The target is a phage tail assembly protein from Sphingobium, or possibly one domain of it.

Target sequence: MIPQADLPPGARPDFLLPDNSYQLLYPVTYQVGEERHLLERLQLRRMTGAEKIMAEGPESHTERTINIIASMTSQMKIVLAKIDWVDLDRLDECLGFFTMHGPATGVTS

Starting binder sequence: SDEEKAEILAALEKVEKRGLDLDAFFFFTGYPAEDVRKLLEKNGYEFTLEGLKEFLEKNIDEFVNYFRVLD

Backbone model:
Amino acid sequence: MIPQADLPPGARPDFLLPDNSYQLLYPVTYQVGEERHLLERLQLRRMTGAEKIMAEGPESHTERTINIIASMTSQMKIVLAKIDWVDLDRLDECLGFFTMHGPATGVTS
Amino acid sequence: SDEEKAEILAALEKVEKRGLDLDAFFFFTGYPAEDVRKLLEKNGYEFTLEGLKEFLEKNIDEFVNYFRVLD
Repeated sequence: MIPQADLPPGARPDFLLPDNSYQLLYPVTYQVGEERHLLERLQLRRMTGAEKIMAEGPESHTERTINIIASMTSQMKIVLAKIDWVDLDRLDECLGFFTMHGPATGVTS
Repeated sequence: SDEEKAEILAALEKVEKRGLDLDAFFFFTGYPAEDVRKLLEKNGYEFTLEGLKEFLEKNIDEFVNYFRVLD
């Protein structure tokens, strides 16, 4: 993976919406009990120390990305593990954007 | 699936091996505590680490079907 350390201040991925949500290209359908759910959108946010610890863990890069997304969205890891590879790569870019310093990286929730 | 079962059992083993509590299980797996509580209590198990362990030993297929990804 190529780091995004050279991104200009204020650059954000086009697919990260202004409210810091990410719309899945390939939604995932799952079930809890008898209730059917559709994951179409993940609400992201800037990472805290807990997510930084996860980012420095011993797991593979993709597993760490899934763990961080699960932490900030409260979504089941089994559902996140079924997200399309393209969506996972895009989510990883969003997380990389949140590691950058700059006023454009923050949104008040 | 067999992968989902393996992850569940690995998380349970990690919780037990490290002397952690039930909340750690939910943290490692992402399963929603409220829905797990409903499933355990519906089947007559206590909402505790031991109750979860006992439920999974006998009913892991039911657990996986309760929280399943659809194609």

None of the structures or binding outcomes here comes from experiment; all are computed predictions.

## Variant 1: E7D/Y66E

With E7D/Y66E, the predicted effect is negative. In the starting design, our first template, binder Glu7 forms a salt bridge with target Lys77. Binder Tyr66 lies against target Val32 and Gly33, with a main-chain hydrogen bond to the glycine. Aspartate shortens the reach toward the lysine, and glutamate puts a charge where a ring covered nonpolar surface. Either could cost something, but the variant cannot be placed reliably enough to tell.

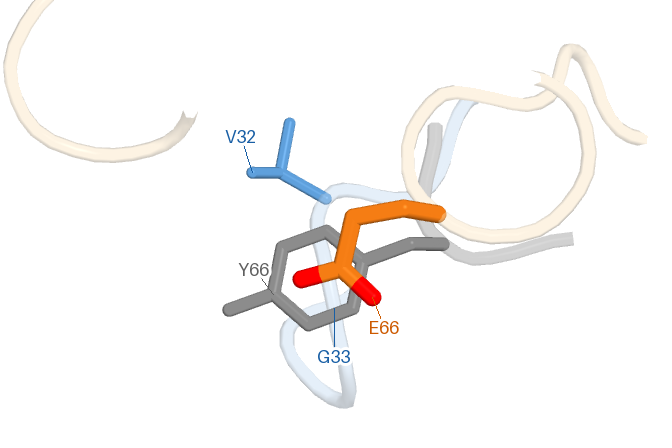
Y66E beside target Val32 and Gly33, with the old side chain gray, the new one orange and target residues blue. Each close-up shows one of several predicted models, with close polar atoms joined by dashes; the text goes by what most predictions agree on, which may be fewer bonds.

## Variant 2: Y31R/L70F

Y31R/L70F is expected to be a much weaker binder. The template's Tyr31, in a loop, covers target Met76 and Ile78, a greasy patch that probably suits arginine poorly. Binder Leu70, on the C-terminal strand, pairs its backbone with target Thr29 and nestles among Thr29, Tyr30, Gln31 and Arg36, where a rigid ring may fit awkwardly. No dependable binding mode emerges.

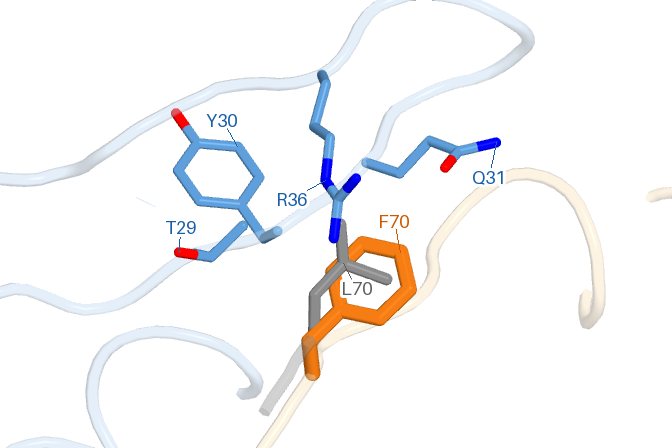
L70F with target Thr29, Tyr30, Gln31 and Arg36.

## Variant 3: F67A/L70A

The modelled interface deteriorates sharply with F67A/L70A. Binder Phe67 normally touches both Val32 on the target's strand and Met76 in a target loop. Trimming it and Leu70 to methyl groups leaves the variant without a settled position. Alanine can still make backbone hydrogen bonds, so I infer that the strand also needs side-chain bulk to hold on.

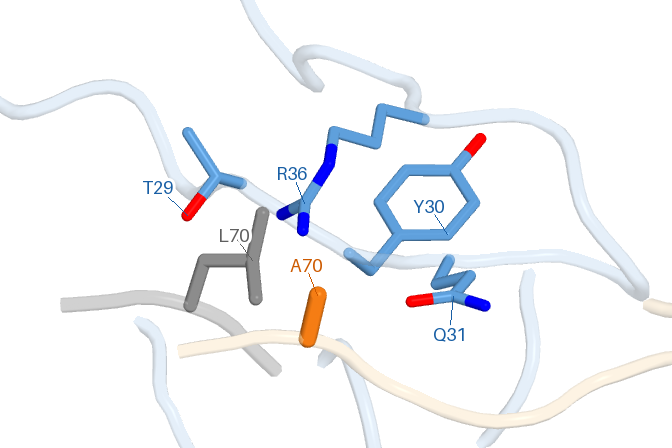
L70A with target Thr29, Tyr30, Gln31 and Arg36.

## Variant 4: T29S/R68N

T29S/R68N is far inferior by the score. In the template, binder Thr29 makes a main-chain hydrogen bond with target Lys77. Binder Arg68 pairs with the backbone of target Gln31, hydrogen-bonds to it additionally and lies along it. Serine drops a methyl group, while asparagine may be too short to reproduce the arginine's contacts. The variant's placement is too uncertain to show what survives.

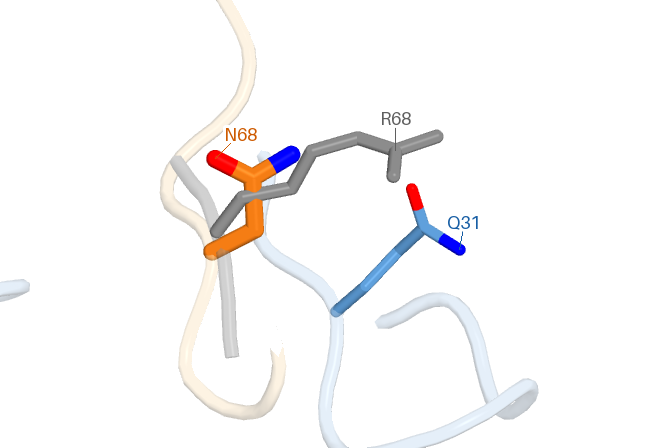
R68N next to target Gln31.

## Variant 5: F28L/F67D

F28L/F67D is expected to hurt badly, and the model finds no convincing way to dock it. Binder Phe28 only grazes target Lys77, though it may support the binder's own fold. I suspect position 67 more, since burying a carboxylate against target Val32 and Met76 would be costly, but the two mutations cannot be separated.

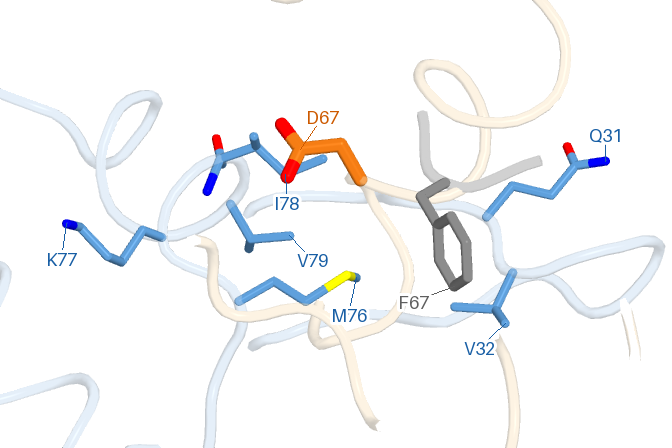
F67D laid onto the earlier design's pose, with target Gln31, Val32, Met76, Lys77, Ile78 and Val79.

## Variant 6: E7Y/Y66K

For E7Y/Y66K, the predicted effect is strongly negative. Tyrosine at binder position 7 cannot keep the salt bridge to target Lys77, and lysine at 66 replaces the flat ring over target Val32 and Gly33 with a flexible, charged chain. The new contacts are unresolved, but Tyr66 has now given way to either charge in a losing pair, which suggests that its ring matters.

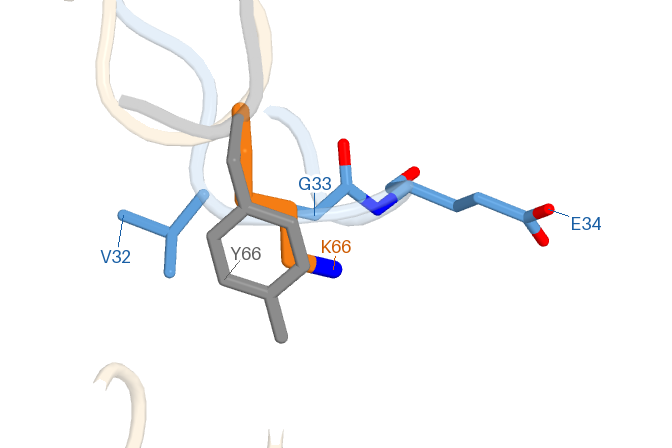
Y66K laid onto the earlier design's pose, near target Val32, Gly33 and Glu34.

## Variant 7: Y66H/L70M

Y66H/L70M is expected to be a weaker binder. These are fairly conservative mutations: histidine offers a smaller, more polar ring to target Val32 and Gly33, and methionine stays hydrophobic in the niche beside target Tyr30. Even so, the complex loses its defined arrangement, perhaps because shape counts here as well as chemical class.

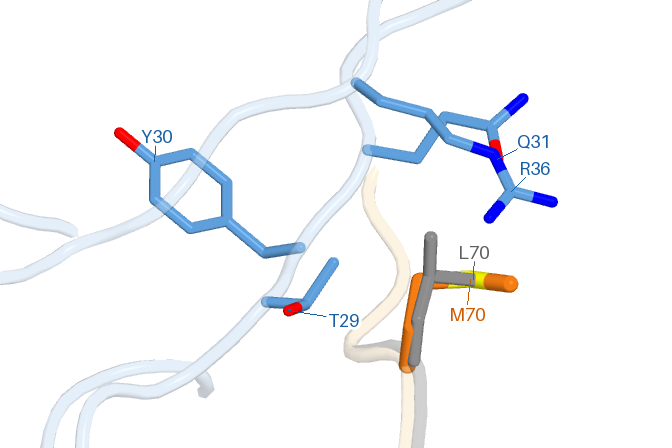
L70M with target Thr29, Tyr30, Gln31 and Arg36.

## Variant 8: Y66D/R68I

With Y66D/R68I, the modelled interface deteriorates greatly. Aspartate removes the binder's aromatic cover from target Val32 and Gly33. Isoleucine is comfortable in a strand, but its side chain cannot hydrogen-bond to target Gln31. Both are plausible liabilities, although the model gives no trustworthy geometry to check them against.

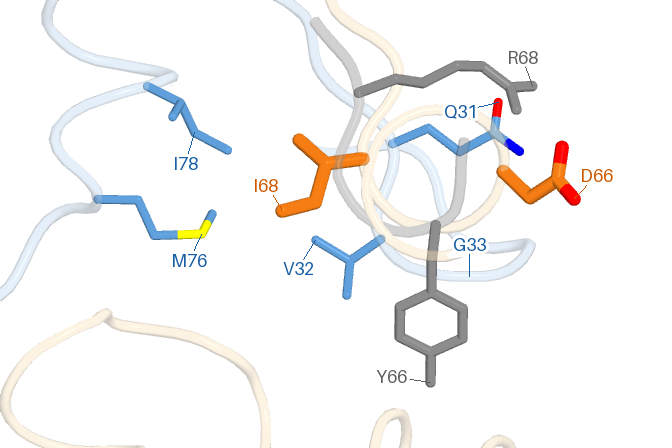
R68I and Y66D with target Gln31, Val32, Gly33, Met76 and Ile78.

## Variant 9: V64A/D71N

V64A/D71N is superior by the score. Binder position 64 makes no lasting contact with the target as either valine or alanine. Terminal Asp71 had none either, but Asn71 hydrogen-bonds to the backbone of target Pro27 and Thr29 and rests against Val28. An amide can donate hydrogen bonds where a carboxylate cannot, and it removes a charge beside the C-terminus. That is the likelier source of the gain, though Ala64 could act indirectly. The salt bridge from binder Glu7 to target Lys77 disappears, so it seems dispensable. This variant becomes the template.

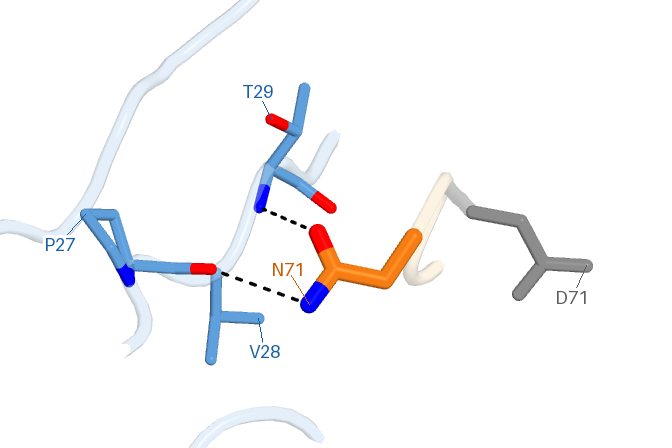
D71N beside target Pro27, Val28 and Thr29.

## Variant 10: E7F/N59E

E7F/N59E is expected to be a much stronger binder. Where binder Glu7 had become idle, Phe7 lies against target Lys77 and Ile78, presumably covering the lysine's aliphatic stem and the hydrophobic isoleucine. Binder Glu3 also gains a salt bridge with target Lys82. Position 59, in a binder loop, stays out of steady contact, so the new ring is the natural explanation, though it is not tested alone. The similar tyrosine in variant 6 came with the loss of Tyr66, which may have masked any benefit. Both mutations pass into the template.

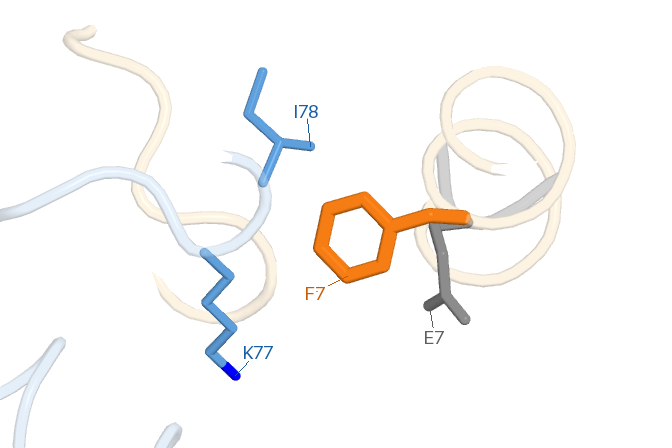
E7F against target Lys77 and Ile78.

## Variant 11: F27T/Y31H

The predicted effect of F27T/Y31H is heavily negative. The template's Phe27 leans on Met54 in a target helix, while Tyr31 covers target Met76 and Ile78. Methionines make good partners for aromatic rings, and both replacements are smaller and more polar. The binder no longer has a well-defined seat, probably because too much nonpolar contact is gone.

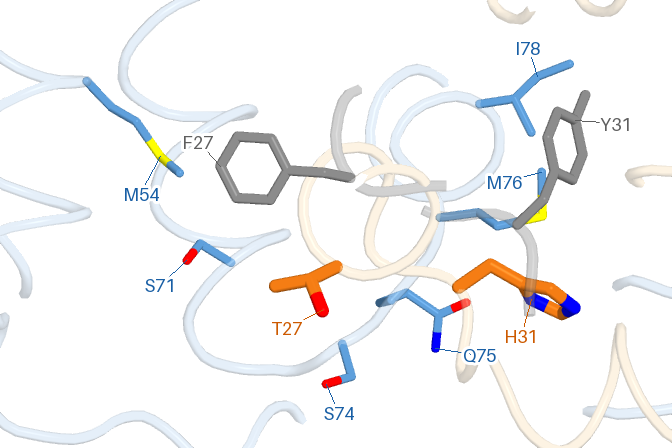
Y31H and F27T with target Met54, Ser71, Ser74, Gln75, Met76 and Ile78.

## Variant 12: T29W/N71T

T29W/N71T is expected to hurt considerably. Binder Trp29 keeps the main-chain bond to target Lys77 and adds side-chain contact. Binder Thr71 retains the backbone pairing that Asn71 has with target Thr29, and adds a hydrogen bond and some packing there. Binder Glu4 now meets target Ile78, and binder Lys14 forms a salt bridge with target Glu63.

However, binder Phe27 leaves target Met54, and Arg68 stops lying along target Gln31. My reading is that the binder shifts, perhaps to accommodate the indole, and the new contacts do not repay the old ones.

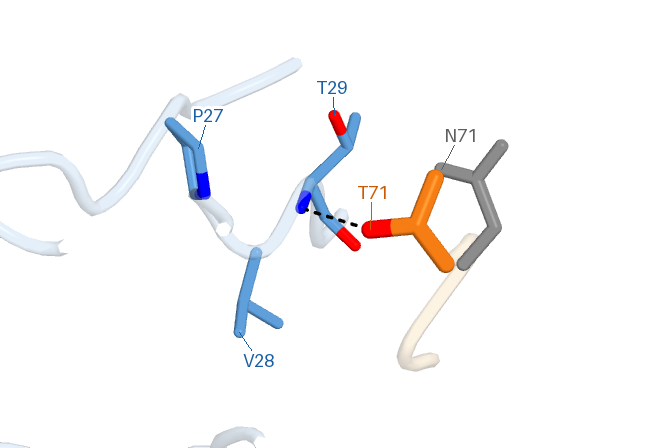
N71T beside target Pro27, Val28 and Thr29.

## Variant 13: Y31W/F67W

Y31W/F67W comes out far inferior by the score. Binder Tyr31 and Phe67 share target Met76, with Ile78 and Val32 as their respective other partners. Tryptophan preserves aromatic character, but two larger rings may crowd this shared patch. That remains a guess, since the variant's orientation on the target is uncertain.

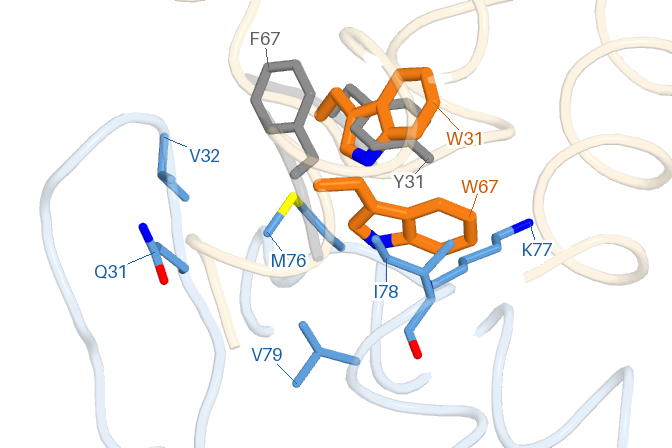
F67W and Y31W laid onto the earlier design's pose, with target Gln31, Val32, Met76, Lys77, Ile78 and Val79.

## Variant 14: Y31Q/F67H

Y31Q/F67H is expected to bind much more weakly, and it too lacks a reliable docked structure. The same binder positions now present smaller, polar groups to target Val32, Met76 and Ile78, whose side chains offer little hydrogen bonding in return. Together with the tryptophan pair, this suggests that the patch is selective for both size and hydrophobicity.

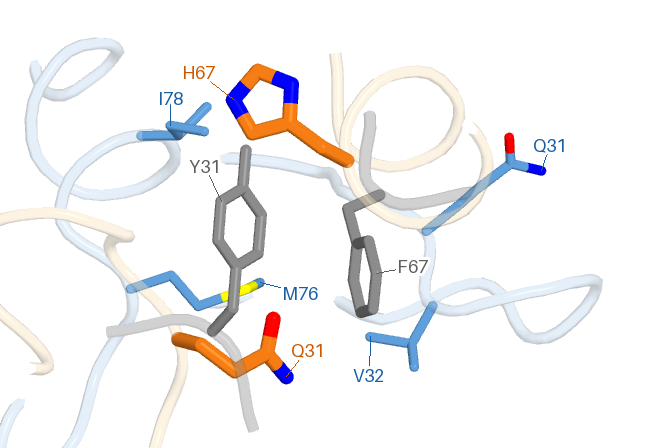
Y31Q and F67H with target Gln31, Val32, Met76 and Ile78.

## Variant 15: F7A/F28Y

The modelled interface deteriorates with F7A/F28Y. Binder Ala7 loses the ring's contacts with target Lys77 and Ile78, and the salt bridge from binder Glu3 to target Lys82 goes too, although binder Glu4 now touches Ile78. Tyr28 keeps the hydrogen bond that the Phe28 backbone makes to Lys77 in the template. The visible losses therefore point toward position 7, without clearing the tyrosine.

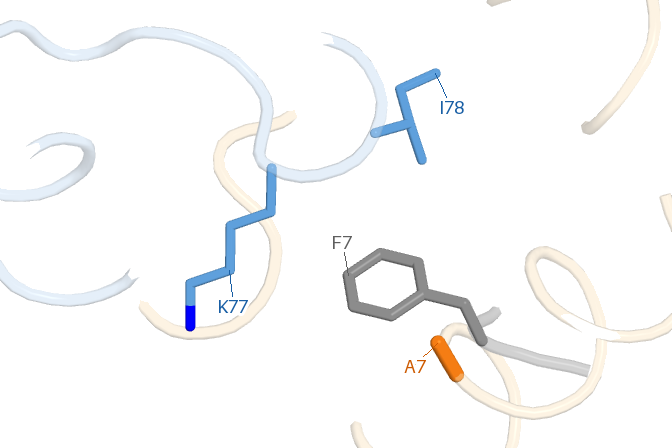
F7A near target Lys77 and Ile78.

## Variant 16: R68N/L70Q

For R68N/L70Q, the predicted effect is large and negative. Both binder residues keep their backbone pairing, but Asn68 loses the additional hydrogen bond and the packing with target Gln31. Gln70 still touches target Thr29 and hydrogen-bonds to Arg36, yet gives up leucine's snug contact with Tyr30, Gln31 and Arg36. Binder Val69 picks up target Tyr30 and Ile78 without rescuing the design. Strand pairing alone appears insufficient when the side chains cover less of the target.

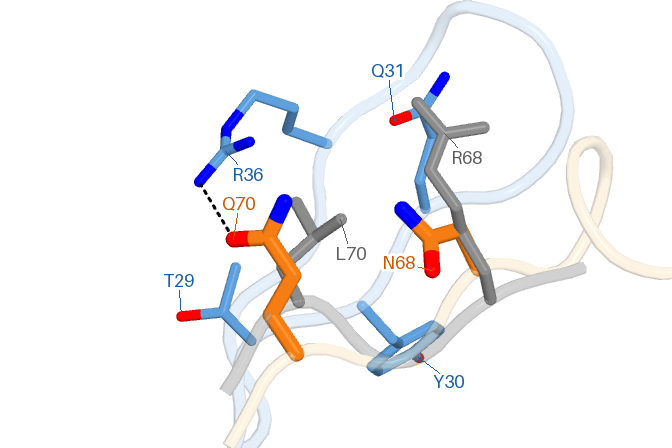
L70Q and R68N with target Thr29, Tyr30, Gln31 and Arg36.

## Variant 17: F7L/L70V

F7L/L70V is inferior by the score. Binder Val70 preserves the backbone bond and all of leucine's neighbours, whereas Leu7 only brushes target Lys77 and Ile78. As with Ala7, binder Glu4 meets Ile78 and the bridge from binder Glu3 to target Lys82 is lost. Leucine probably lacks the reach and broad face of phenylalanine, though a subtler cost from valine is possible.

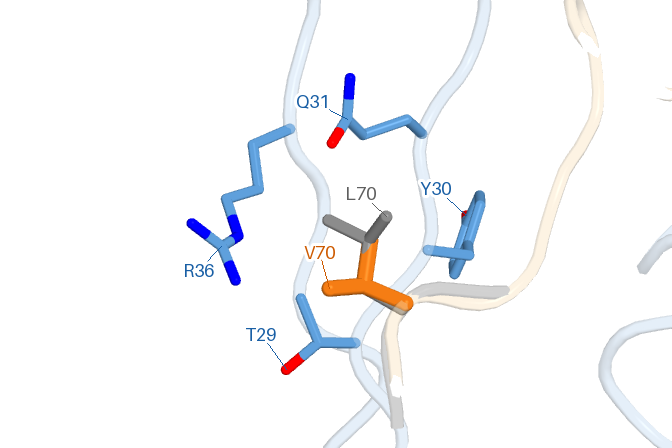
L70V with target Thr29, Tyr30, Gln31 and Arg36.

## What this target wants

The best design is variant 10, which carries E7F/N59E/V64A/D71N. It is far superior to the start by the score, and its interface is predicted with confidence.

Final binder sequence: SDEEKAFILAALEKVEKRGLDLDAFFFFTGYPAEDVRKLLEKNGYEFTLEGLKEFLEKEIDEFANYFRVLN

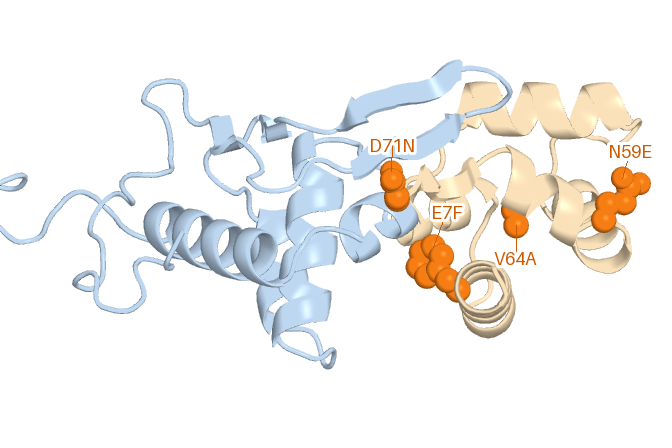
The final complex, with the target pale blue, the binder pale orange and side chains that differ from the start as orange spheres.

The predictions favor a binder whose residues 66 to 71 run along the target's strand, making backbone hydrogen bonds to Gly33, Gln31 and Thr29. On the binder, they favor aromatic Tyr66 over target Val32 and Gly33, long and polar Arg68 along Gln31, an aliphatic Leu70 beside Tyr30 and Arg36, and neutral Asn71 at the end. Binder Val69, never mutated, contacts target Val79 and Lys82.

Beside that strand, they favor aromatic cover for the target's nonpolar surface: binder Tyr31 and Phe67 around target Met76, Phe27 on Met54, and Phe7 on Lys77 and Ile78. The backbones of binder Phe28 and Thr29 also hold Lys77, and binder Glu3 adds a salt bridge to Lys82.

Since every variant changes two residues, these individual preferences are inferences. With that caution, the predictions argue against charged or small polar replacements for the aromatic residues, against shortening Phe7 or Arg68, and against tryptophans at binder positions 29, 31 and 67. The favorable variants leave the established packing intact and recruit positions that had no steady contact with the target.